# Nanobody replacements against a CopG family regulator

The target is a CopG family transcriptional regulator from the Rhizobium/Agrobacterium group.

Target sequence: MNKRVTIEMPDEMHKLVAEYAAKAGAEPDAYVKEILEQHLEDLHDIAAAEAAMERIRNGERTYTWEEMERELGLED

Starting nanobody binder, numbered sequentially along its chain: DVQLVESGGGLVQAGGSLRLSCAASGFTIENKFMYWGRQAPGKGREWVSGIIIINGDTAYAKSVKGRFTISRDNAKNTLYLQMNNLKPEDTALYYCARYSSLGGGKSYWGQGTQVTVSS

This is the structural model for those sequences.
């Protein structure tokens, strides 16, 4: 279920969002959502990577690529 | 398009050195966790080293610790692997990768660069 959030922004910022969304071939709200998703992904991924790397530095074994992906949370 | 292109592999004598490069395009590496892996003939893919680009925090597989150094150049959007004191068992196809976990994102890696270490 989706939630709606309304964000007020200065006129100049609104014009830039519209401009760059159009260059990307996206609607303005979809463009903003993609930026937020990427930012949140980056923060989450860094936290997961720090935890995984600490386990690696404390361990004495070689990881397969698949084991590393599991430690990072890349599961389907 | 997200793309990773590895280069710098080659044939080298045991004890030698190589520096691998991973040129990234379609995204900026600065806020990513990136890593190198390798695959020797007839073996599964092994994780080698990773780096959190923004703060430089690194980790290494035991088999390469002290011999390999992962690094980056944000201005060139490029990841590096300096490989010193190479051994025949380091012979493999080397890949770089970008970690991505949320949404419909994909793990991205290149075609790899071959490193062959002769005894």
């Amino acid at each position: 279920m989706n939630k709606r959030v309304t964000i007020e922004m200065p006129d100049e910022m609104h014009k830039l969002v519209a401009e760059y969304a159009a260059k990307a071939g996206a609607e303005p709200d979809a463009y903003v959502k993609e930026i937020l998703e990427q930012h949140l992904e980056d923060l989450h991924d860094i936290a997961a990577a720090e935890a995984a790397m600490e386990r690696i530095r404390n361990g004495e074994r070689t990881y397969t690529w698949e084991e590393m992906e599991r430690e990072l949370g890349l599961e389907d | 398009d997200v793309q990773l292109v590895e280069s710098g592999g080659g044939l080298v004598q045991a004890g030698g050195s190589l520096r691998l490069s991973c040129a990234a395009s379609g995204f900026t590496i600065e806020n990513k966790f990136m890593y190198w892996g390798r695959q020797a003939p007839g073996k599964g893919r092994e994780w080698v080293s990773g780096i959190i680009i923004i703060n430089g925090d690194t980790a290494y597989a035991k088999s390469v610790k002290g011999r390999f150094t992962i690094s980056r150049d944000n201005a060139k959007n490029t990841l590096y692997l300096q490989m010193n004191n190479l051994k025949p068992e380091d012979t493999a196809l080397y890949y770089c990768a970008r970690y991505s976990s949320l949404g419909g994102g994909k793990s991205y890696w290149g075609q790899g660069t071959q490193v062959t270490v002769s005894s």

All structures and binding effects here are model predictions, and experiments might show something different.

## 1. Mutant K32D/Y35P/D57E

Q: What do binder replacements K32D and Y35P in CDR1 and D57E in CDR2 do?

A: The mutant is predicted to bind far worse and cannot be reliably placed. Originally, K32 and D57 form salt bridges with target D42 and R57, while Y35 rests against target W65. Aspartate may repel D42, and proline may distort the binder's strand.

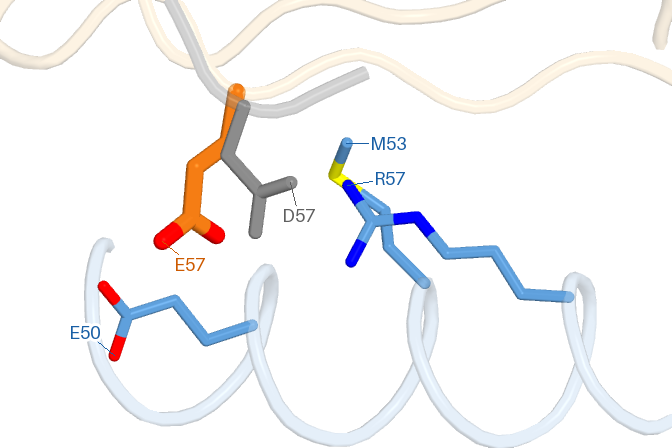
Binder D57E near target E50, M53 and R57, with the old side chain gray, the new orange and target residues blue. These views use one predicted model apiece and draw its polar contacts as dashes; the text goes by what most predictions agree on, which may be fewer bonds.

## 2. Mutant Y35L/I52V/S101E

Q: How does the binder fare with Y35L, I52V and S101E, one in each CDR?

A: The modelled interface deteriorates, leaving the pose uncertain. Baseline S101 hydrogen-bonds to target E41 and D45, which would probably repel glutamate. Losing the aromatic ring beside target W65 may also matter.

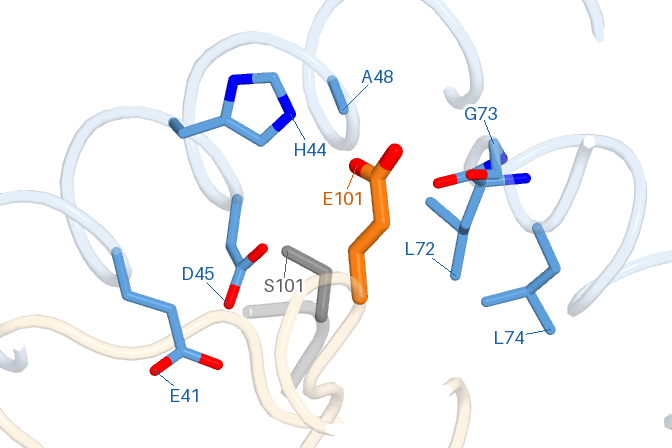
Binder S101E near target E41, H44 and D45.

## 3. Mutant G50V/I52A/L102Y

Q: What if G50V and I52A in CDR2 accompany L102Y in CDR3?

A: This set is computed to be strongly unfavorable, with no dependable pose. Baseline I52 nestles among target I46, A49, E50 and M53, and L102 meets target L40 and E41. Alanine may underfill the first patch, while V50 may crowd target M53.

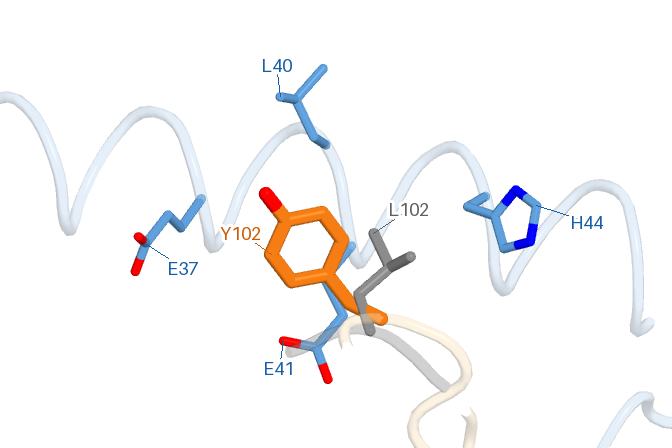
Binder L102Y near target E37, L40, E41 and H44.

## 4. Mutant G50R/I52Y/S101G

Q: What follows from binder replacements G50R, I52Y and S101G?

A: Binding is much less likely, by the model, and the new contacts are uncertain. Baseline G50 only grazes target M53, beside I52. Arginine and tyrosine may be too bulky to sit so close to the target helix.

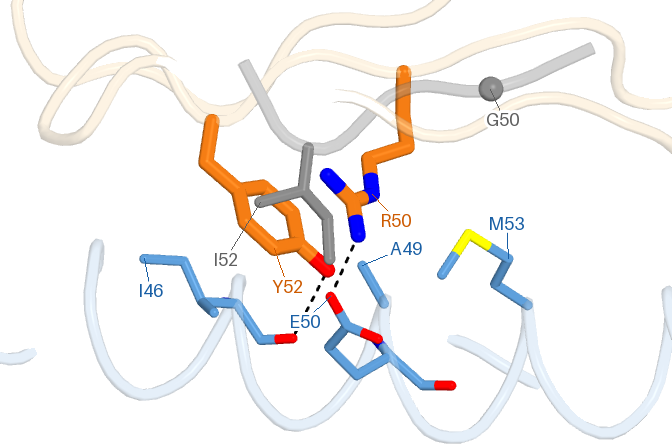
Binder I52Y and G50R near target I46, A49, E50 and M53.

## 5. Mutant K32Y/N55K

Q: How do K32Y in CDR1 and N55K in CDR2 fare?

A: The pair is predicted to be damaging, and no clear pose emerges. Tyrosine cannot keep K32's salt bridge to target D42. Lysine could attract target E50, but may be too long to replace N55's hydrogen bond there.

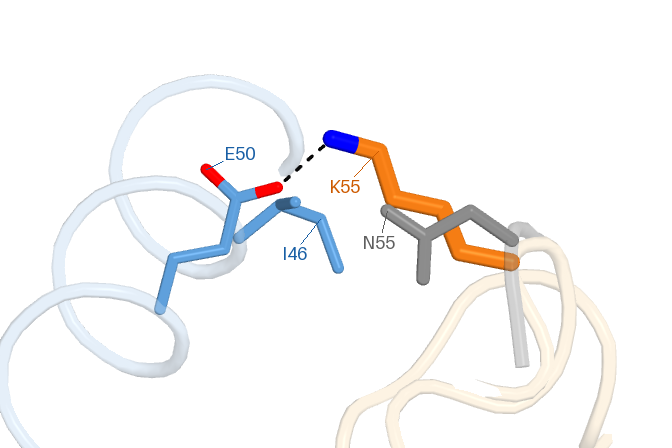
Binder N55K near target I46 and E50.

## 6. Mutant I54W/T58W/S100N

Q: What about I54W and T58W in CDR2, with S100N in CDR3?

A: The modelled interface deteriorates sharply. In the baseline, I54 brushes target I46, T58 has a backbone hydrogen bond with target R57, and S100 hydrogen-bonds to target E41. The tryptophans may crowd the helix, though no trustworthy pose confirms this.

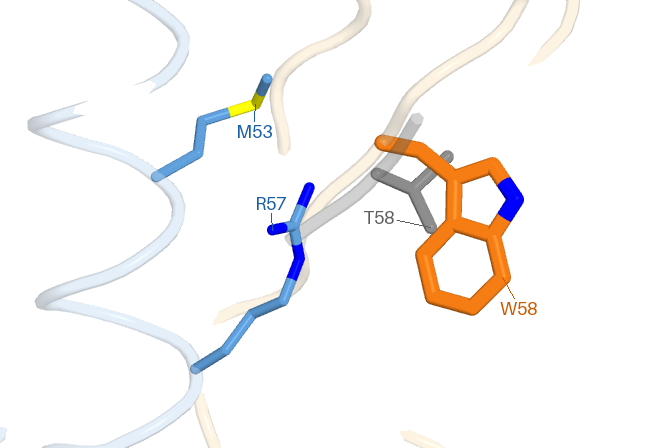
Binder T58W near target M53 and R57.

## 7. Mutant Y99V/L102Y

Q: What happens when CDR3 takes Y99V and L102Y?

A: This mutant is predicted to bind better and becomes the baseline. V99 keeps nonpolar contact with target L72 and L74, giving up tyrosine's contact with D45 and hydrogen bond to L72's backbone. Where L102 met target L40 and E41, Y102 lies along E34, E37, Q38 and E41, hydrogen-bonding to E34.

That longer reach may help, though neither replacement is tested alone. The gain comes despite binder D57 losing its salt bridge to target R57.

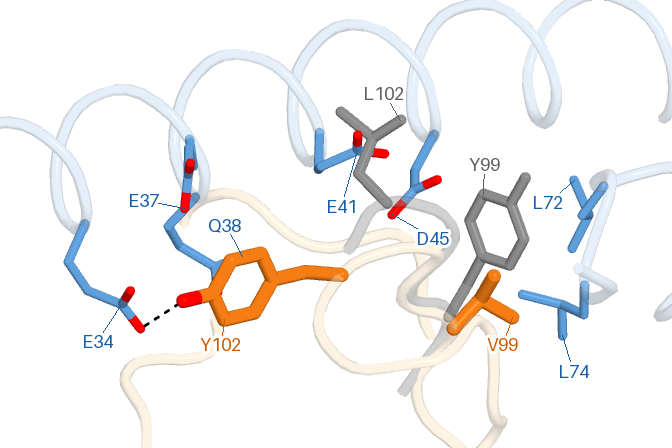
Binder Y99V and L102Y near target E34, E37, E41, L72 and L74.

## 8. Mutant I53A/S100R/S107A

Q: How does this baseline respond to I53A in CDR2 plus S100R and S107A in CDR3?

A: The combination is computed to be unfavorable. R100 gains a salt bridge to target E41, but A107 loses serine's hydrogen bond to target E69, and Y102 loses its bond to target E34. These losses may outweigh the new pairing. Binder position 53 makes no lasting contact either way.

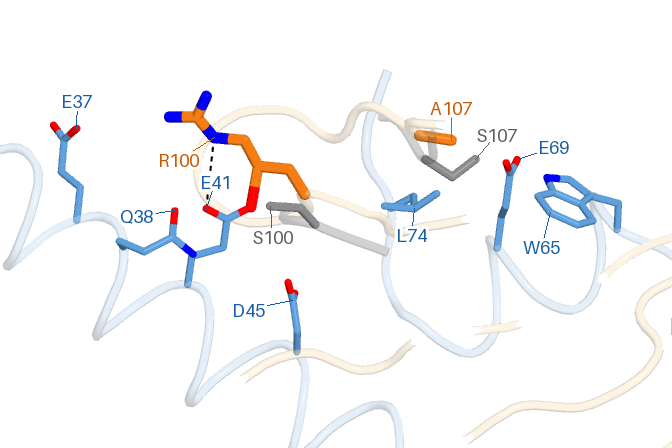
Binder S100R and S107A near target E41 and E69.

## 9. Mutant I52N/T58Y

Q: What do I52N and T58Y do in CDR2?

A: They are predicted to be severely damaging, leaving the placement unresolved. Polar asparagine probably suits target I46, A49 and M53 less than isoleucine does. Tyrosine might also disturb the backbone hydrogen bond with target R57.

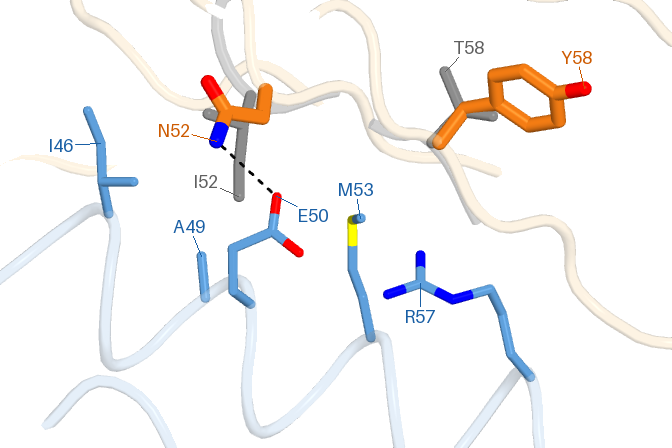
Binder I52N and T58Y near target I46, A49, M53 and R57.

## 10. Mutant F33Y/Y102L

Q: What if F33Y in CDR1 joins the CDR3 reversion Y102L?

A: The mutant is less likely to bind, by the model. Y33 retains phenylalanine's contacts with target A49, M53 and L72. L102 holds target E41 but gives up E34, E37 and Q38. That lost coverage is a plausible cause, although burying Y33's hydroxyl could also cost something.

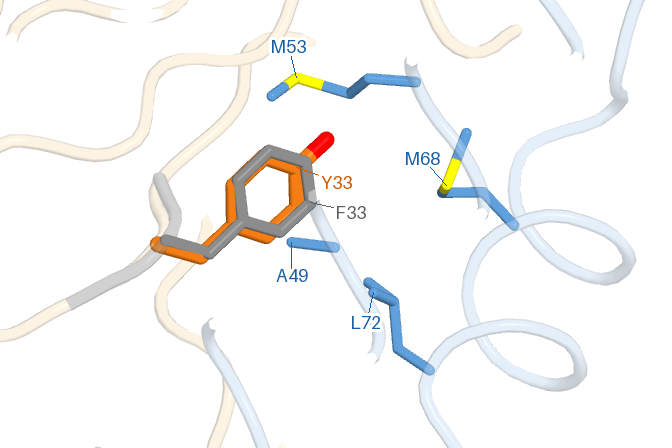
Binder F33Y near target A49, M53, M68 and L72.

## 11. Mutant G50R/S107W

Q: How does the binder take G50R with S107W?

A: It is predicted to bind far worse, without a settled pose. Arginine may again lack room beside target M53, and tryptophan removes the small hydroxyl group that bonds to target E69.

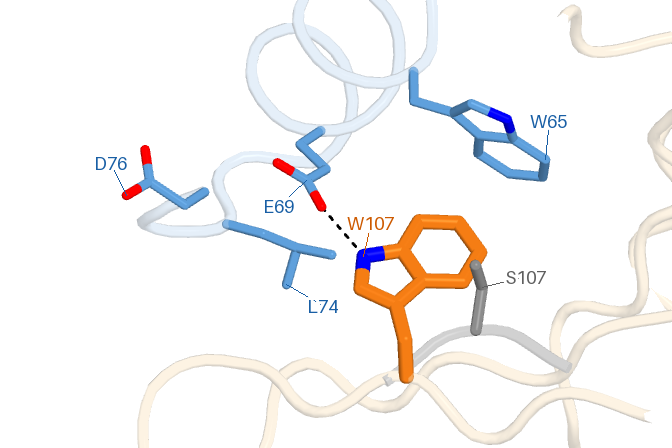
Binder S107W near target W65, E69 and L74.

## 12. Mutant N31K/V99R

Q: What comes of N31K in CDR1 and V99R in CDR3?

A: The modelled interface deteriorates. K31 touches target D42 as asparagine did, gaining no salt bridge. R99 keeps target L74 but loses L72, suggesting this spot prefers a nonpolar side chain. Binder Y102's bond to target E34 and framework W109's contact with target W65 also disappear.

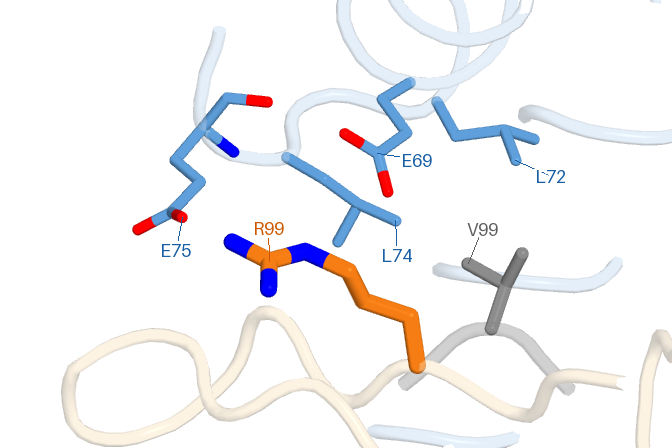
Binder V99R near target E69, L72, L74 and E75.

## 13. Mutant G50R/I52P/G105E

Q: What about G50R and I52P in CDR2, with G105E in CDR3?

A: The result is computed to be highly unfavorable, and its contacts are uncertain. Arginine and proline may disrupt packing around target M53. Baseline G105 skims target L74 and E75, so glutamate could face a like charge.

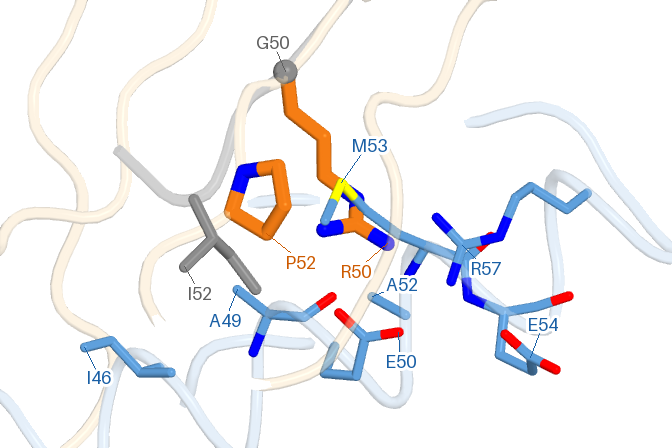
Binder I52P and G50R, overlaid on the baseline pose, near target I46, A49, E50 and M53.

## 14. Mutant F33N/S107L

Q: How do binder replacements F33N and S107L fare?

A: Binding becomes far less likely, by the model, with no convincing pose. Asparagine probably cannot fill F33's hydrophobic niche among target A49, M53 and L72, and leucine cannot reproduce S107's hydrogen bond to target E69.

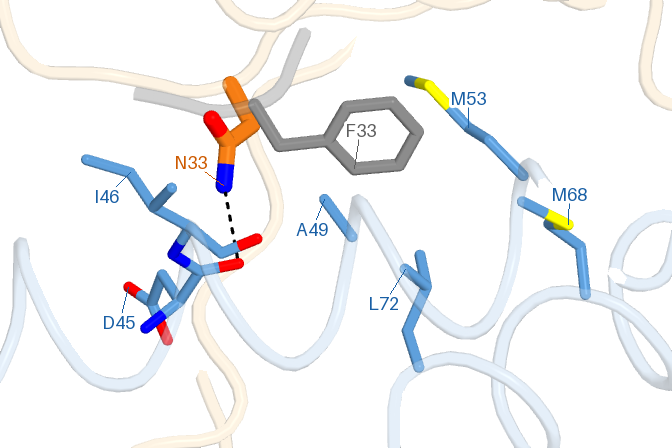
Binder F33N near target A49, M53 and L72.

## 15. Mutant I52V/S101G

Q: What happens when the binder combines I52V and S101G?

A: The pair is predicted to be advantageous and is carried forward. V52 keeps target I46, E50 and M53 while releasing A49. G101 retains the backbone hydrogen bond to target D45 but loses serine's side-chain bond.

Elsewhere, binder Y35 gains target L72, N55 hydrogen-bonds to target E50, and V99 trades target L74 for E69. Y102 loses its bond to target E34 and its packing against E37. A subtly different seating may help, but these mixed changes give no clear explanation.

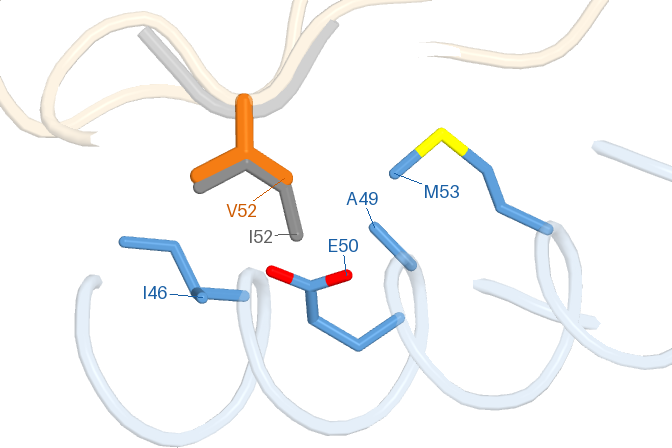
Binder I52V near target I46, A49, E50 and M53.

## 16. Mutant R98Y/S100K/G101S

Q: What do R98Y, S100K and the reversion G101S do in CDR3?

A: The modelled interface improves, and all three are kept. K100 turns serine's hydrogen bond with target E41 into a salt bridge. S101 restores the side-chain bond to target D45 and adds a backbone bond to E41, while Y102 gains contact with target E37 and L40.

A positive charge and extra hydrogen-bond donors plausibly suit this acidic helix. Binder position 98 has no stable target contact before or after, though an indirect contribution remains possible.

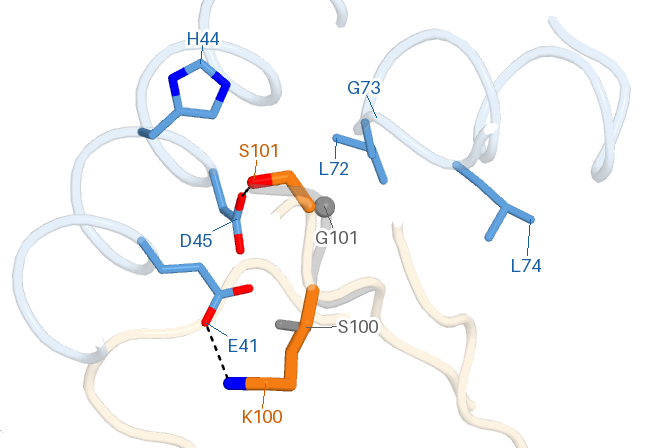
Binder G101S and S100K near target E41, H44 and D45.

## What the predictions favor

Mutant 16 is the best design and is predicted to bind far better than the start. It carries I52V, R98Y, Y99V, S100K and L102Y.

Final sequence: DVQLVESGGGLVQAGGSLRLSCAASGFTIENKFMYWGRQAPGKGREWVSGIVIINGDTAYAKSVKGRFTISRDNAKNTLYLQMNNLKPEDTALYYCAYVKSYGGGKSYWGQGTQVTVSS

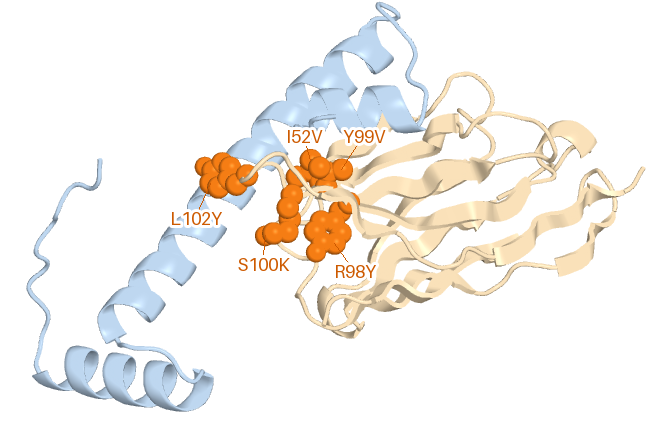
The final complex, with the target pale blue, the binder pale orange and changed side chains as orange spheres.

The predictions favor a hydrophobic center: binder F33 against target A49, M53 and L72, valine or isoleucine at binder 52, and compact V99 beside target L72. Binder aromatics Y35, Y95 and W109 surround target W65, while framework W47 covers target I56 and M68.

Around that center, they favor well-placed partners for the target's acids: binder K32 for D42, N55 for E50, K100 for E41, S101 for D45 and S107 for E69. Binder Y102 adds a broad ring along the helix.

Because replacements come in groups, individual effects remain inferences. The predictions argue against bulk at binder 50, polar or very small residues at 52, acids at 32 or 101, and losing F33's ring or S107's hydroxyl. Added positive charge does not appear to compensate for lost packing or hydrogen bonds.